The target is a fungal-type protein kinase domain-containing protein from Agaricales.

Target sequence: MPWPEGVVEQFEIVDLYTSEESEFYGPFNSLLADLFPSSEHYQVSPQAKRIDESLDFTFQYIVRRRLIPVFFLEIKTFRSLTLLSARGSADNEMRRSFREFASGTTPIPTLYGLSAFGPQFCVYVFQSDTRRIDPPAIARDLVVINDTAPADRWAYNLLEPTGEAKLREIVNAVKGMSAGL

Starting binder: GLTRRQRRALARLSPAAFWAIYAASLAEAKRRRRARGEPVPPNGIDYTEAQQEELFEVNLAFVRRYLA

Modelled complex:
Amino acid sequence: MPWPEGVVEQFEIVDLYTSEESEFYGPFNSLLADLFPSSEHYQVSPQAKRIDESLDFTFQYIVRRRLIPVFFLEIKTFRSLTLLSARGSADNEMRRSFREFASGTTPIPTLYGLSAFGPQFCVYVFQSDTRRIDPPAIARDLVVINDTAPADRWAYNLLEPTGEAKLREIVNAVKGMSAGL
Amino acid sequence: GLTRRQRRALARLSPAAFWAIYAASLAEAKRRRRARGEPVPPNGIDYTEAQQEELFEVNLAFVRRYLA
Repeated sequence: MPWPEGVVEQFEIVDLYTSEESEFYGPFNSLLADLFPSSEHYQVSPQAKRIDESLDFTFQYIVRRRLIPVFFLEIKTFRSLTLLSARGSADNEMRRSFREFASGTTPIPTLYGLSAFGPQFCVYVFQSDTRRIDPPAIARDLVVINDTAPADRWAYNLLEPTGEAKLREIVNAVKGMSAGL
Repeated sequence: GLTRRQRRALARLSPAAFWAIYAASLAEAKRRRRARGEPVPPNGIDYTEAQQEELFEVNLAFVRRYLA
């Protein structure tokens, strides 16, 4: 496994079906600190944000280089992945976070974010010039309980070689854009 | 629950493999509800907390079998 053994162990210790979202906060903190070290001028900051007009919270890590946001990650329990409402909520929260980050001047052309349900994740991309967010918004009509996973959304597992390769590709792109900050 | 070895293996399942196991679990949970004469949740509606707990119990059994 190309991840540091200590990071992998932290993810593997978590009961994947836990209802406690905070069980995933530590493993992700260790992963992000390895990927975005302070020796390269990165800061990994946890944040719990109230959802507007709600009593619910979104937990995220924000990665900054020299105090400029360059990447973020929002964490949900793996248990929630099978609920259409949870996937819809995760999409809405990601989109809100992009709007918040983009409210000022954005010095990099592309902002990446991850939506994670435990170790499985979806990659979100914001283009500063067009203000487009990919993938497109999940339709509000939550008519279908998906008897299978949405093939084009949370399709990566960071503990699997394909998911690791995808995450490293994104981190490299983020670092390439951030190098001049 | 799962052993440490099983938790490790489950955490590393490809998304496709997980969803295949989940689909089988969902079918079994629906079959059990029908056998009890209980309503099966319609497609497109989230399961209630109680239904979700039952589904996860069934899913855990299928995962154990897959990982055995």

All structures and binding outcomes here come from computation, and none has been measured.

## Design 1

What happens with R12K, W19V and E53Q, one in each binder helix?

Prediction: The design ranks far lower than the start. Originally, W19 lies against target L81, T82, T148 and A149, while R12 and E53 form salt bridges with target E12 and R79. The mutant cannot be placed reliably, so lost aromatic bulk and lost charge are only plausible causes.

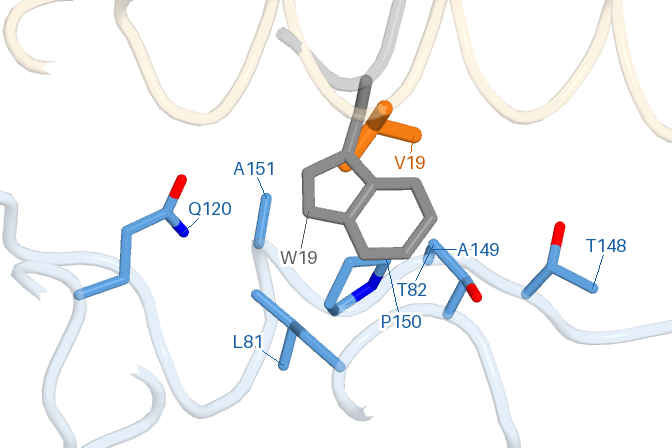
W19V near target L81, T82 and T148, with the old side chain gray, the new one orange and target residues blue. Here and below, any dashes link polar atoms that lie close in one sampled model; the discussion ignores those that don't recur across predictions.

## Design 2

How does R12Y in helix 1 fare with P15W and W19L in helix 2?

Prediction: The calculation strongly disfavors them, and no dependable binding geometry emerges. The original P15 nestles against target Q120, A155, Y156 and N157. Tryptophan may be too large for that site, and leucine too small to replace W19.

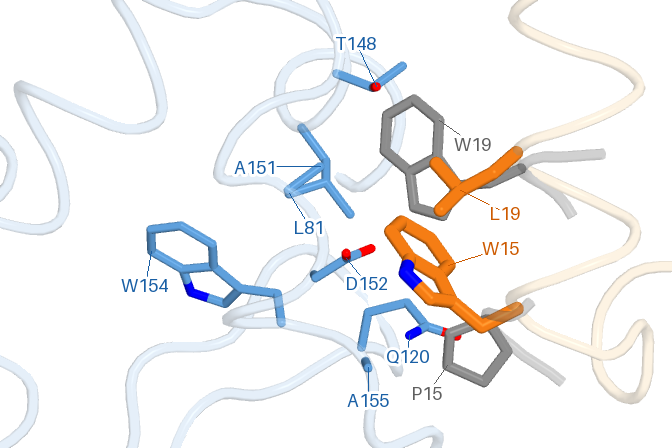
P15W and W19L with target L81, Q120, W154 and A155.

## Design 3

What about P15R and Y22Q in helix 2, plus E53W in helix 3?

Prediction: These are predicted to destabilize the complex greatly, leaving the binder's position uncertain. They remove the compact proline, the ring resting on target T82 and the charge paired with target R79. Any of these could matter.

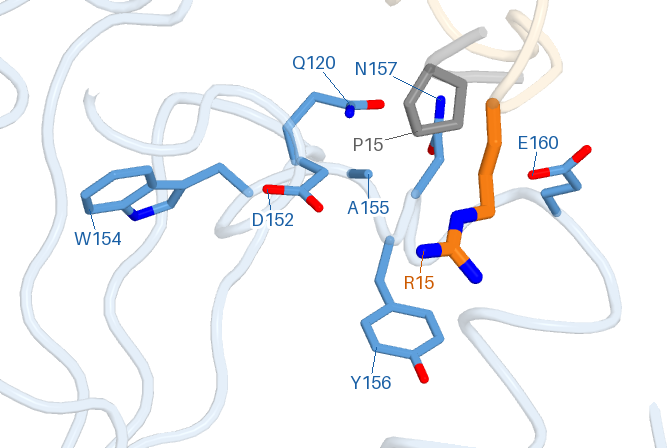
P15R among target Q120, A155, Y156 and N157.

## Design 4

What comes of A11T in helix 1 with the loop mutations S14H and D46L?

Prediction: This design ranks lower than the start. T11 keeps its backbone hydrogen bond to target N157 and reaches target L159, while H14 meets target E160. But leucine cannot replace D46's hydrogen bonds to target L84 and S85, a loss that probably outweighs the added packing.

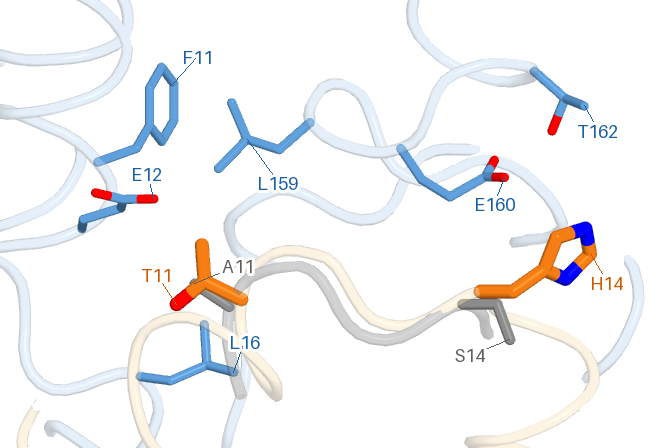
A11T and S14H near target L16, L159 and E160.

## Design 5

Where does L10Y in helix 1 land when joined by N43A and G44E in the loop?

Prediction: It ranks far below the start, without a trustworthy pose. L10 originally sits against target L16 and Y17, where tyrosine may fit poorly. N43 and G44 only graze the target, although replacing a flexible glycine could strain the loop.

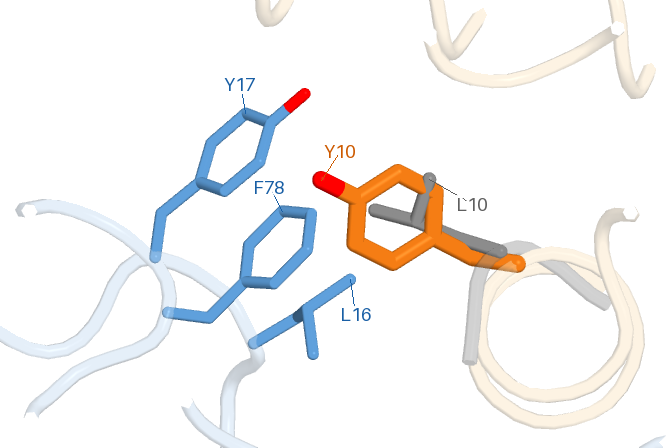
L10Y beside target L16, Y17 and F78, with the variant laid onto the earlier design's pose.

## Design 6

What do two phenylalanines do, R8F in helix 1 and D46F in the loop?

Prediction: The pair is disfavored. F8 still touches target E12 but cannot form arginine's salt bridge, and F46 loses aspartate's hold on target L83, L84 and S85. New packing by binder L2 and I45 apparently fails to compensate.

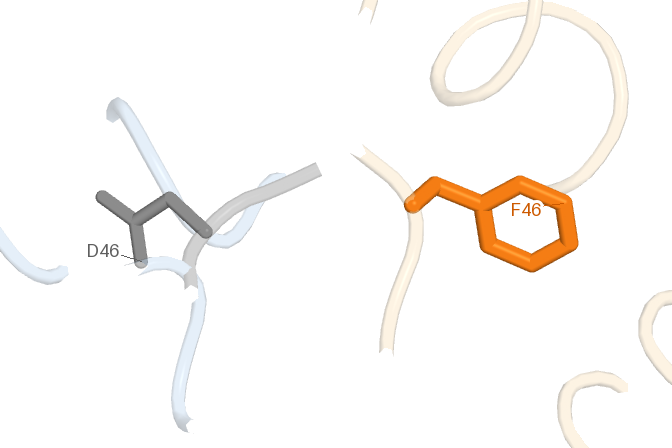
D46F, with the old binder laid onto the new pose and no target residue close enough to draw.

## Design 7

How do W19I in helix 2, G44L in the loop and N59I in helix 3 compare with the start?

Prediction: They rank much lower, and the binder finds no convincing placement. Isoleucine lacks both W19's broad ring and the amide that lets N59 hydrogen-bond to target Y17. Their effects cannot be separated from that of losing the glycine.

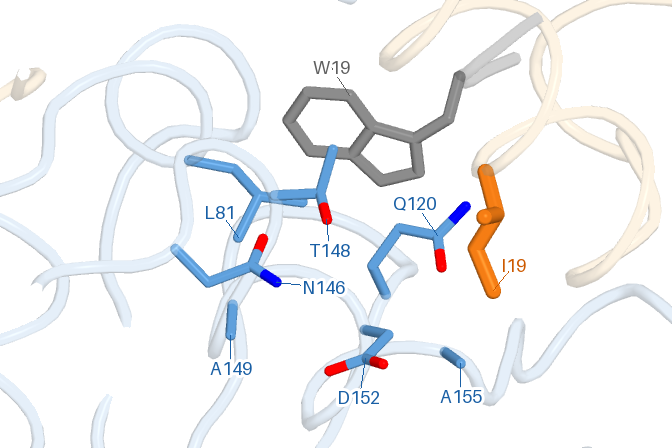
W19I near target L81, Q120, T148 and A149.

## Design 8

What follows from P15G in helix 2 and E53D in helix 3?

Prediction: The complex is predicted to be less stable, so the start remains the current lead. G15 gains a backbone hydrogen bond with target A155 but gives up proline's packing. The shorter D53 only brushes target R79 here.

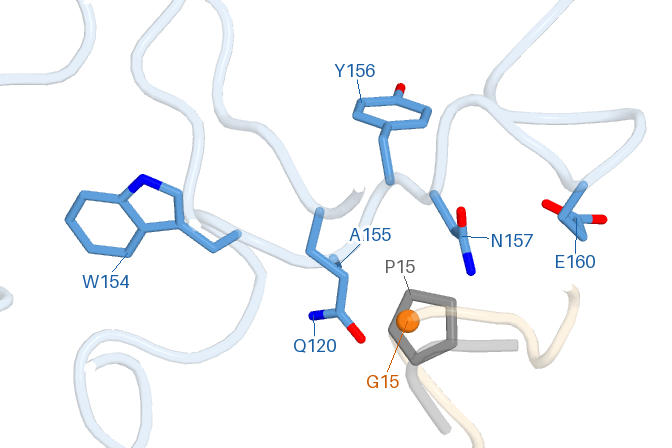
P15G beside target Q120, A155, Y156 and N157.

## Design 9

And if E53D is paired with N43E in the loop?

Prediction: This pair ranks higher and becomes the current lead. D53 keeps the salt bridge to target R79, while E43 has no lasting contact. Elsewhere, binder Q52 gains hydrogen bonds to target R79 and T82, and F18 meets target Y17, though contacts with target D15 and D147 are lost.

The benefit may come from a shift in how the binder sits. Since E53D also appears in design 8, its companion mutation evidently matters.

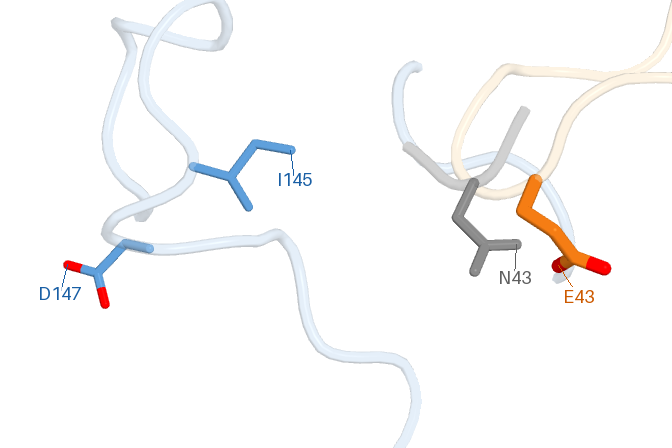
N43E with target I145 and D147.

## Design 10

What is the effect of A11I in helix 1, Y47L just before helix 3 and L60D within it?

Prediction: The calculation favors this design, and all three mutations carry forward. I11 retains the backbone hydrogen bond to target N157 and adds packing against target E12, L16, P119 and L159. L47 and D60, like their predecessors, hardly meet the target, while binder W19 gains contact with target F78 and Q120.

Filling a largely hydrophobic patch with isoleucine is the likeliest explanation, though A11I is never tested alone.

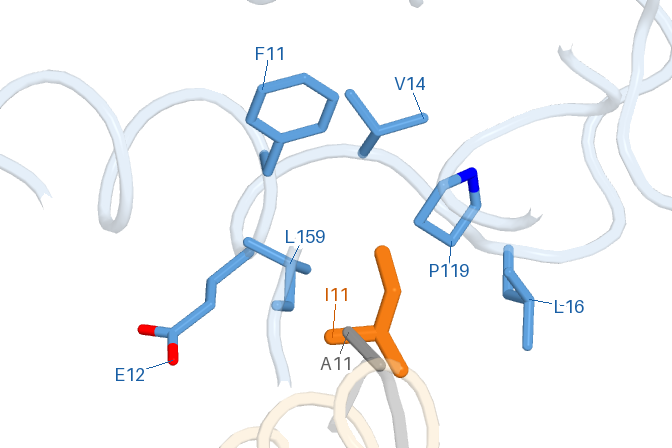
A11I among target E12, L16, P119 and L159.

## Design 11

How does the current lead respond to W19V in helix 2, D46Y in the loop and N59I in helix 3?

Prediction: It drops far down the ranking. V19 loses tryptophan's packing around target F78, L81 and T82 and its hydrogen bond to target Q120. Y46 gives up the hydrogen bonds to target L84 and S85, and I59 the one to target Y17. All three replacements merely skim the surface.

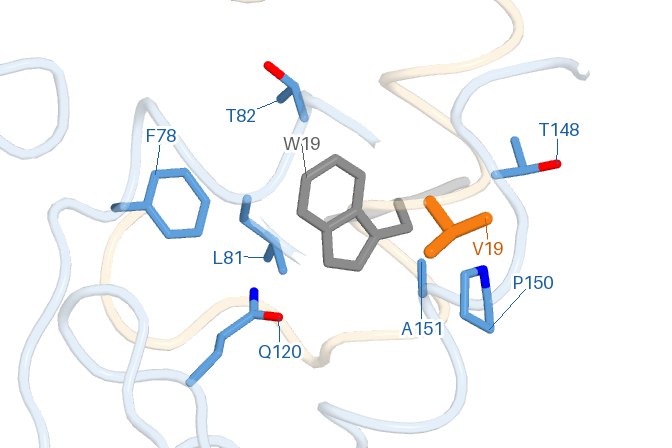
W19V with target F78, L81, T82 and Q120.

## Design 12

What do the arginines of I11R in helix 1 and Q52R in helix 3 bring?

Prediction: They are predicted to destabilize the complex sharply. R11 hydrogen-bonds to the backbone of target E12 and V14 but loses isoleucine's contact with target P119 and L159. R52 drops the hydrogen bond to target T82 and puts a positive charge beside target R79. Lost hydrophobic packing and charge repulsion may both contribute.

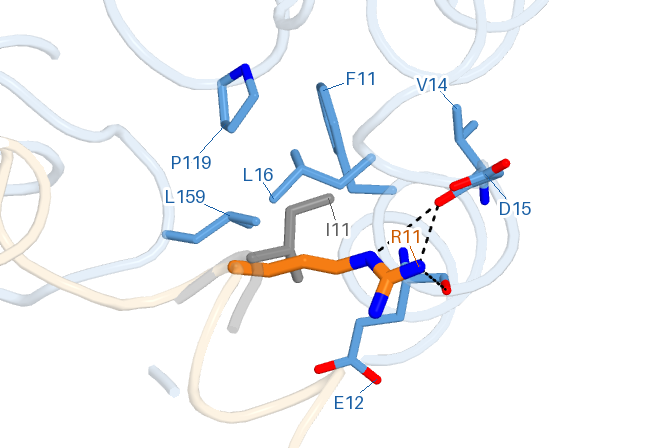
I11R near target E12, V14, L16 and L159.

## Design 13

Do L26V in helix 2 and L55F in helix 3 change anything?

Prediction: The design ranks higher and takes over as the current lead. Neither position contacts the target consistently, before or after. Binder P15 gains contact with target A151, and E49 a backbone hydrogen bond to target R79, but the contacts offer no direct explanation.

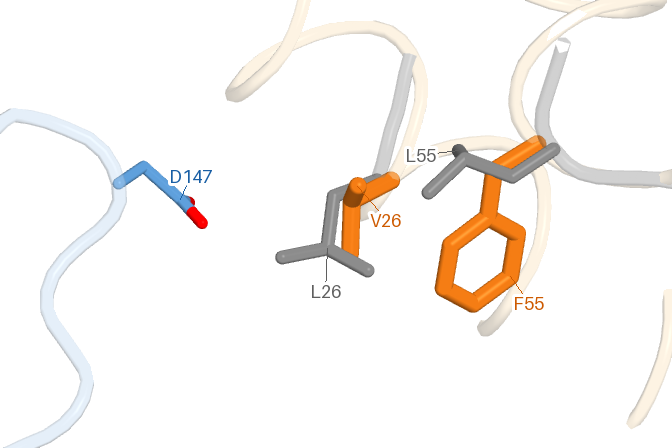
L26V and L55F, shown with target D147.

## Design 14

How do G44I in the loop and E49F in helix 3 fare?

Prediction: Together they are heavily disfavored. F49 leans on target R79 but loses glutamate's hydrogen bonds to target S19 and R79. I44 finds no stable partner, and binder L10, I11 and D46 each lose some packing. Replacing the glycine may distort the loop, as in designs 5 and 7.

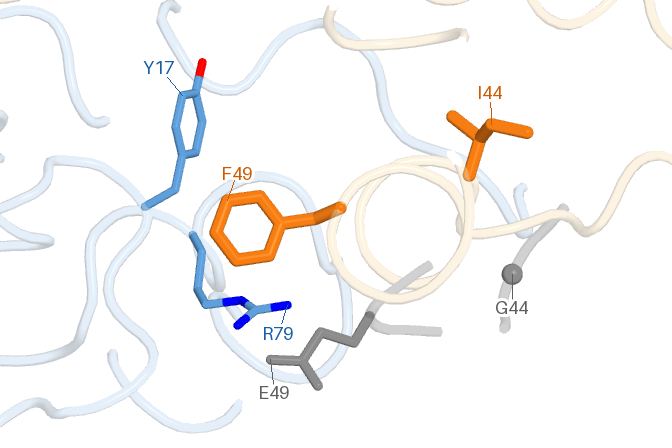
E49F and G44I with target Y17 and R79, the old binder laid onto the new pose.

## Design 15

What results from S25Y in helix 2, E43W in the loop and N59L in helix 3?

Prediction: The trio is predicted to stabilize the complex and becomes the current lead. L59 trades a hydrogen bond with target Y17 for hydrophobic contact with target F78, and binder F18 now reaches target L81. W43 lightly touches target L84, D141, I145 and D147, while Y25 has no persistent contact.

Better nonpolar packing may explain the gain. The similar N59I appears only alongside W19 mutations, which could mask any benefit.

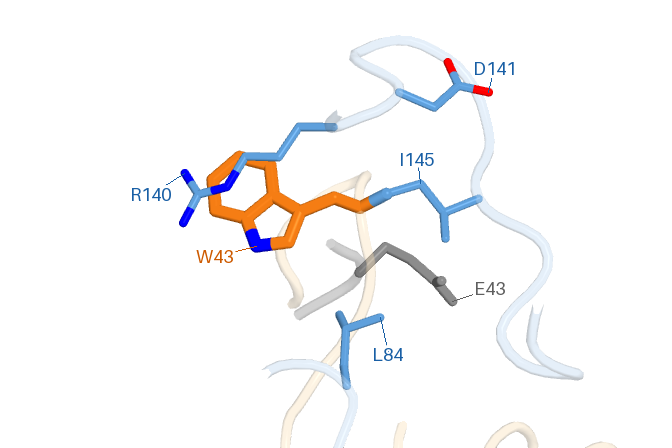
E43W near target L84, D141 and I145, with the old binder laid onto the new pose.

## Design 16

What happens with A23T in helix 2, D46W in the loop and D60Q in helix 3?

Prediction: The design ranks lower, and the current lead stands. T23 touches target T148 just as alanine does. W46 stays against target S85 but loses aspartate's hydrogen bonds, and Q60 loses the one that D60 now makes to target Y17. Those polar losses are the probable cost.

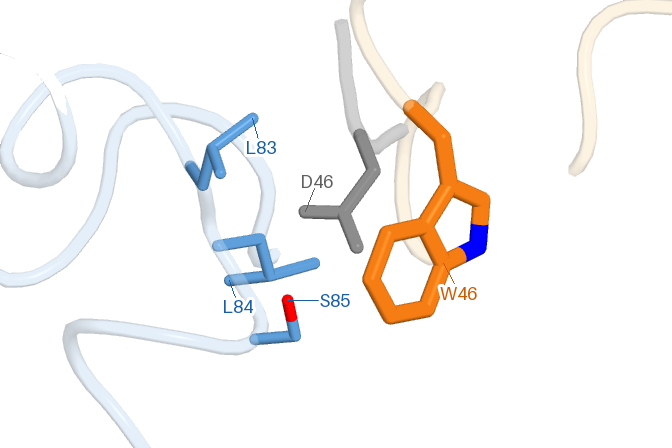
D46W beside target L83, L84 and S85.

## The resulting binder

Design 15 is the overall best, ranking far above the start with a confidently predicted interface. It carries A11I, S25Y, L26V, N43W, Y47L, E53D, L55F, N59L and L60D.

Final sequence: GLTRRQRRALIRLSPAAFWAIYAAYVAEAKRRRRARGEPVPPWGIDLTEAQQDEFFEVLDAFVRRYLA

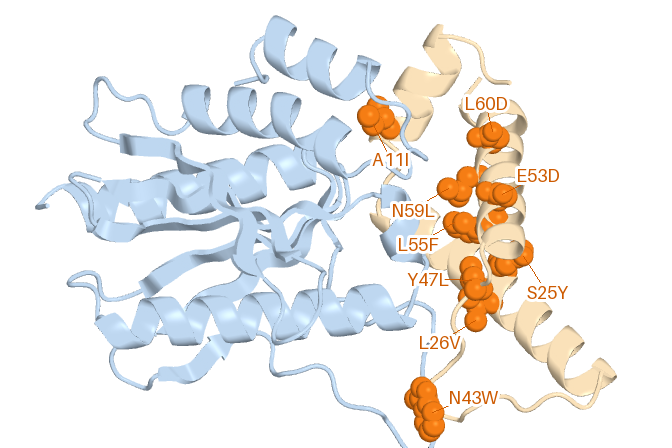
The whole final complex, with the target pale blue, the binder pale orange and side chains that differ from the start as orange spheres.

## What this target wants

Every design changes several residues, so preferences at single positions are inferences. In binder helices 1 and 2, the predictions favor nonpolar side chains of suitable size: L10 and I11 around target L16, compact P15 against target Q120 and A155 to N157, and aromatic F18, W19 and Y22 across target F78, L81, T82 and R87. In helix 3, F56 and L59 add to the cover over target F78.

Around that packing, they favor matched polar groups. Binder D46 hydrogen-bonds to target L84 and S85, Q52 to target R79 and T82, and D60 to target Y17. Binder R12, K30 and D53 pair with the opposite charges of target E12, D147 and R79.

The predictions disfavor every design that shrinks W19, replaces P15 or G44, or puts a hydrophobic or aromatic residue in place of D46. They also argue against the arginine pair at binder positions 11 and 52, which sacrifices hydrophobic packing and brings a like charge close to target R79.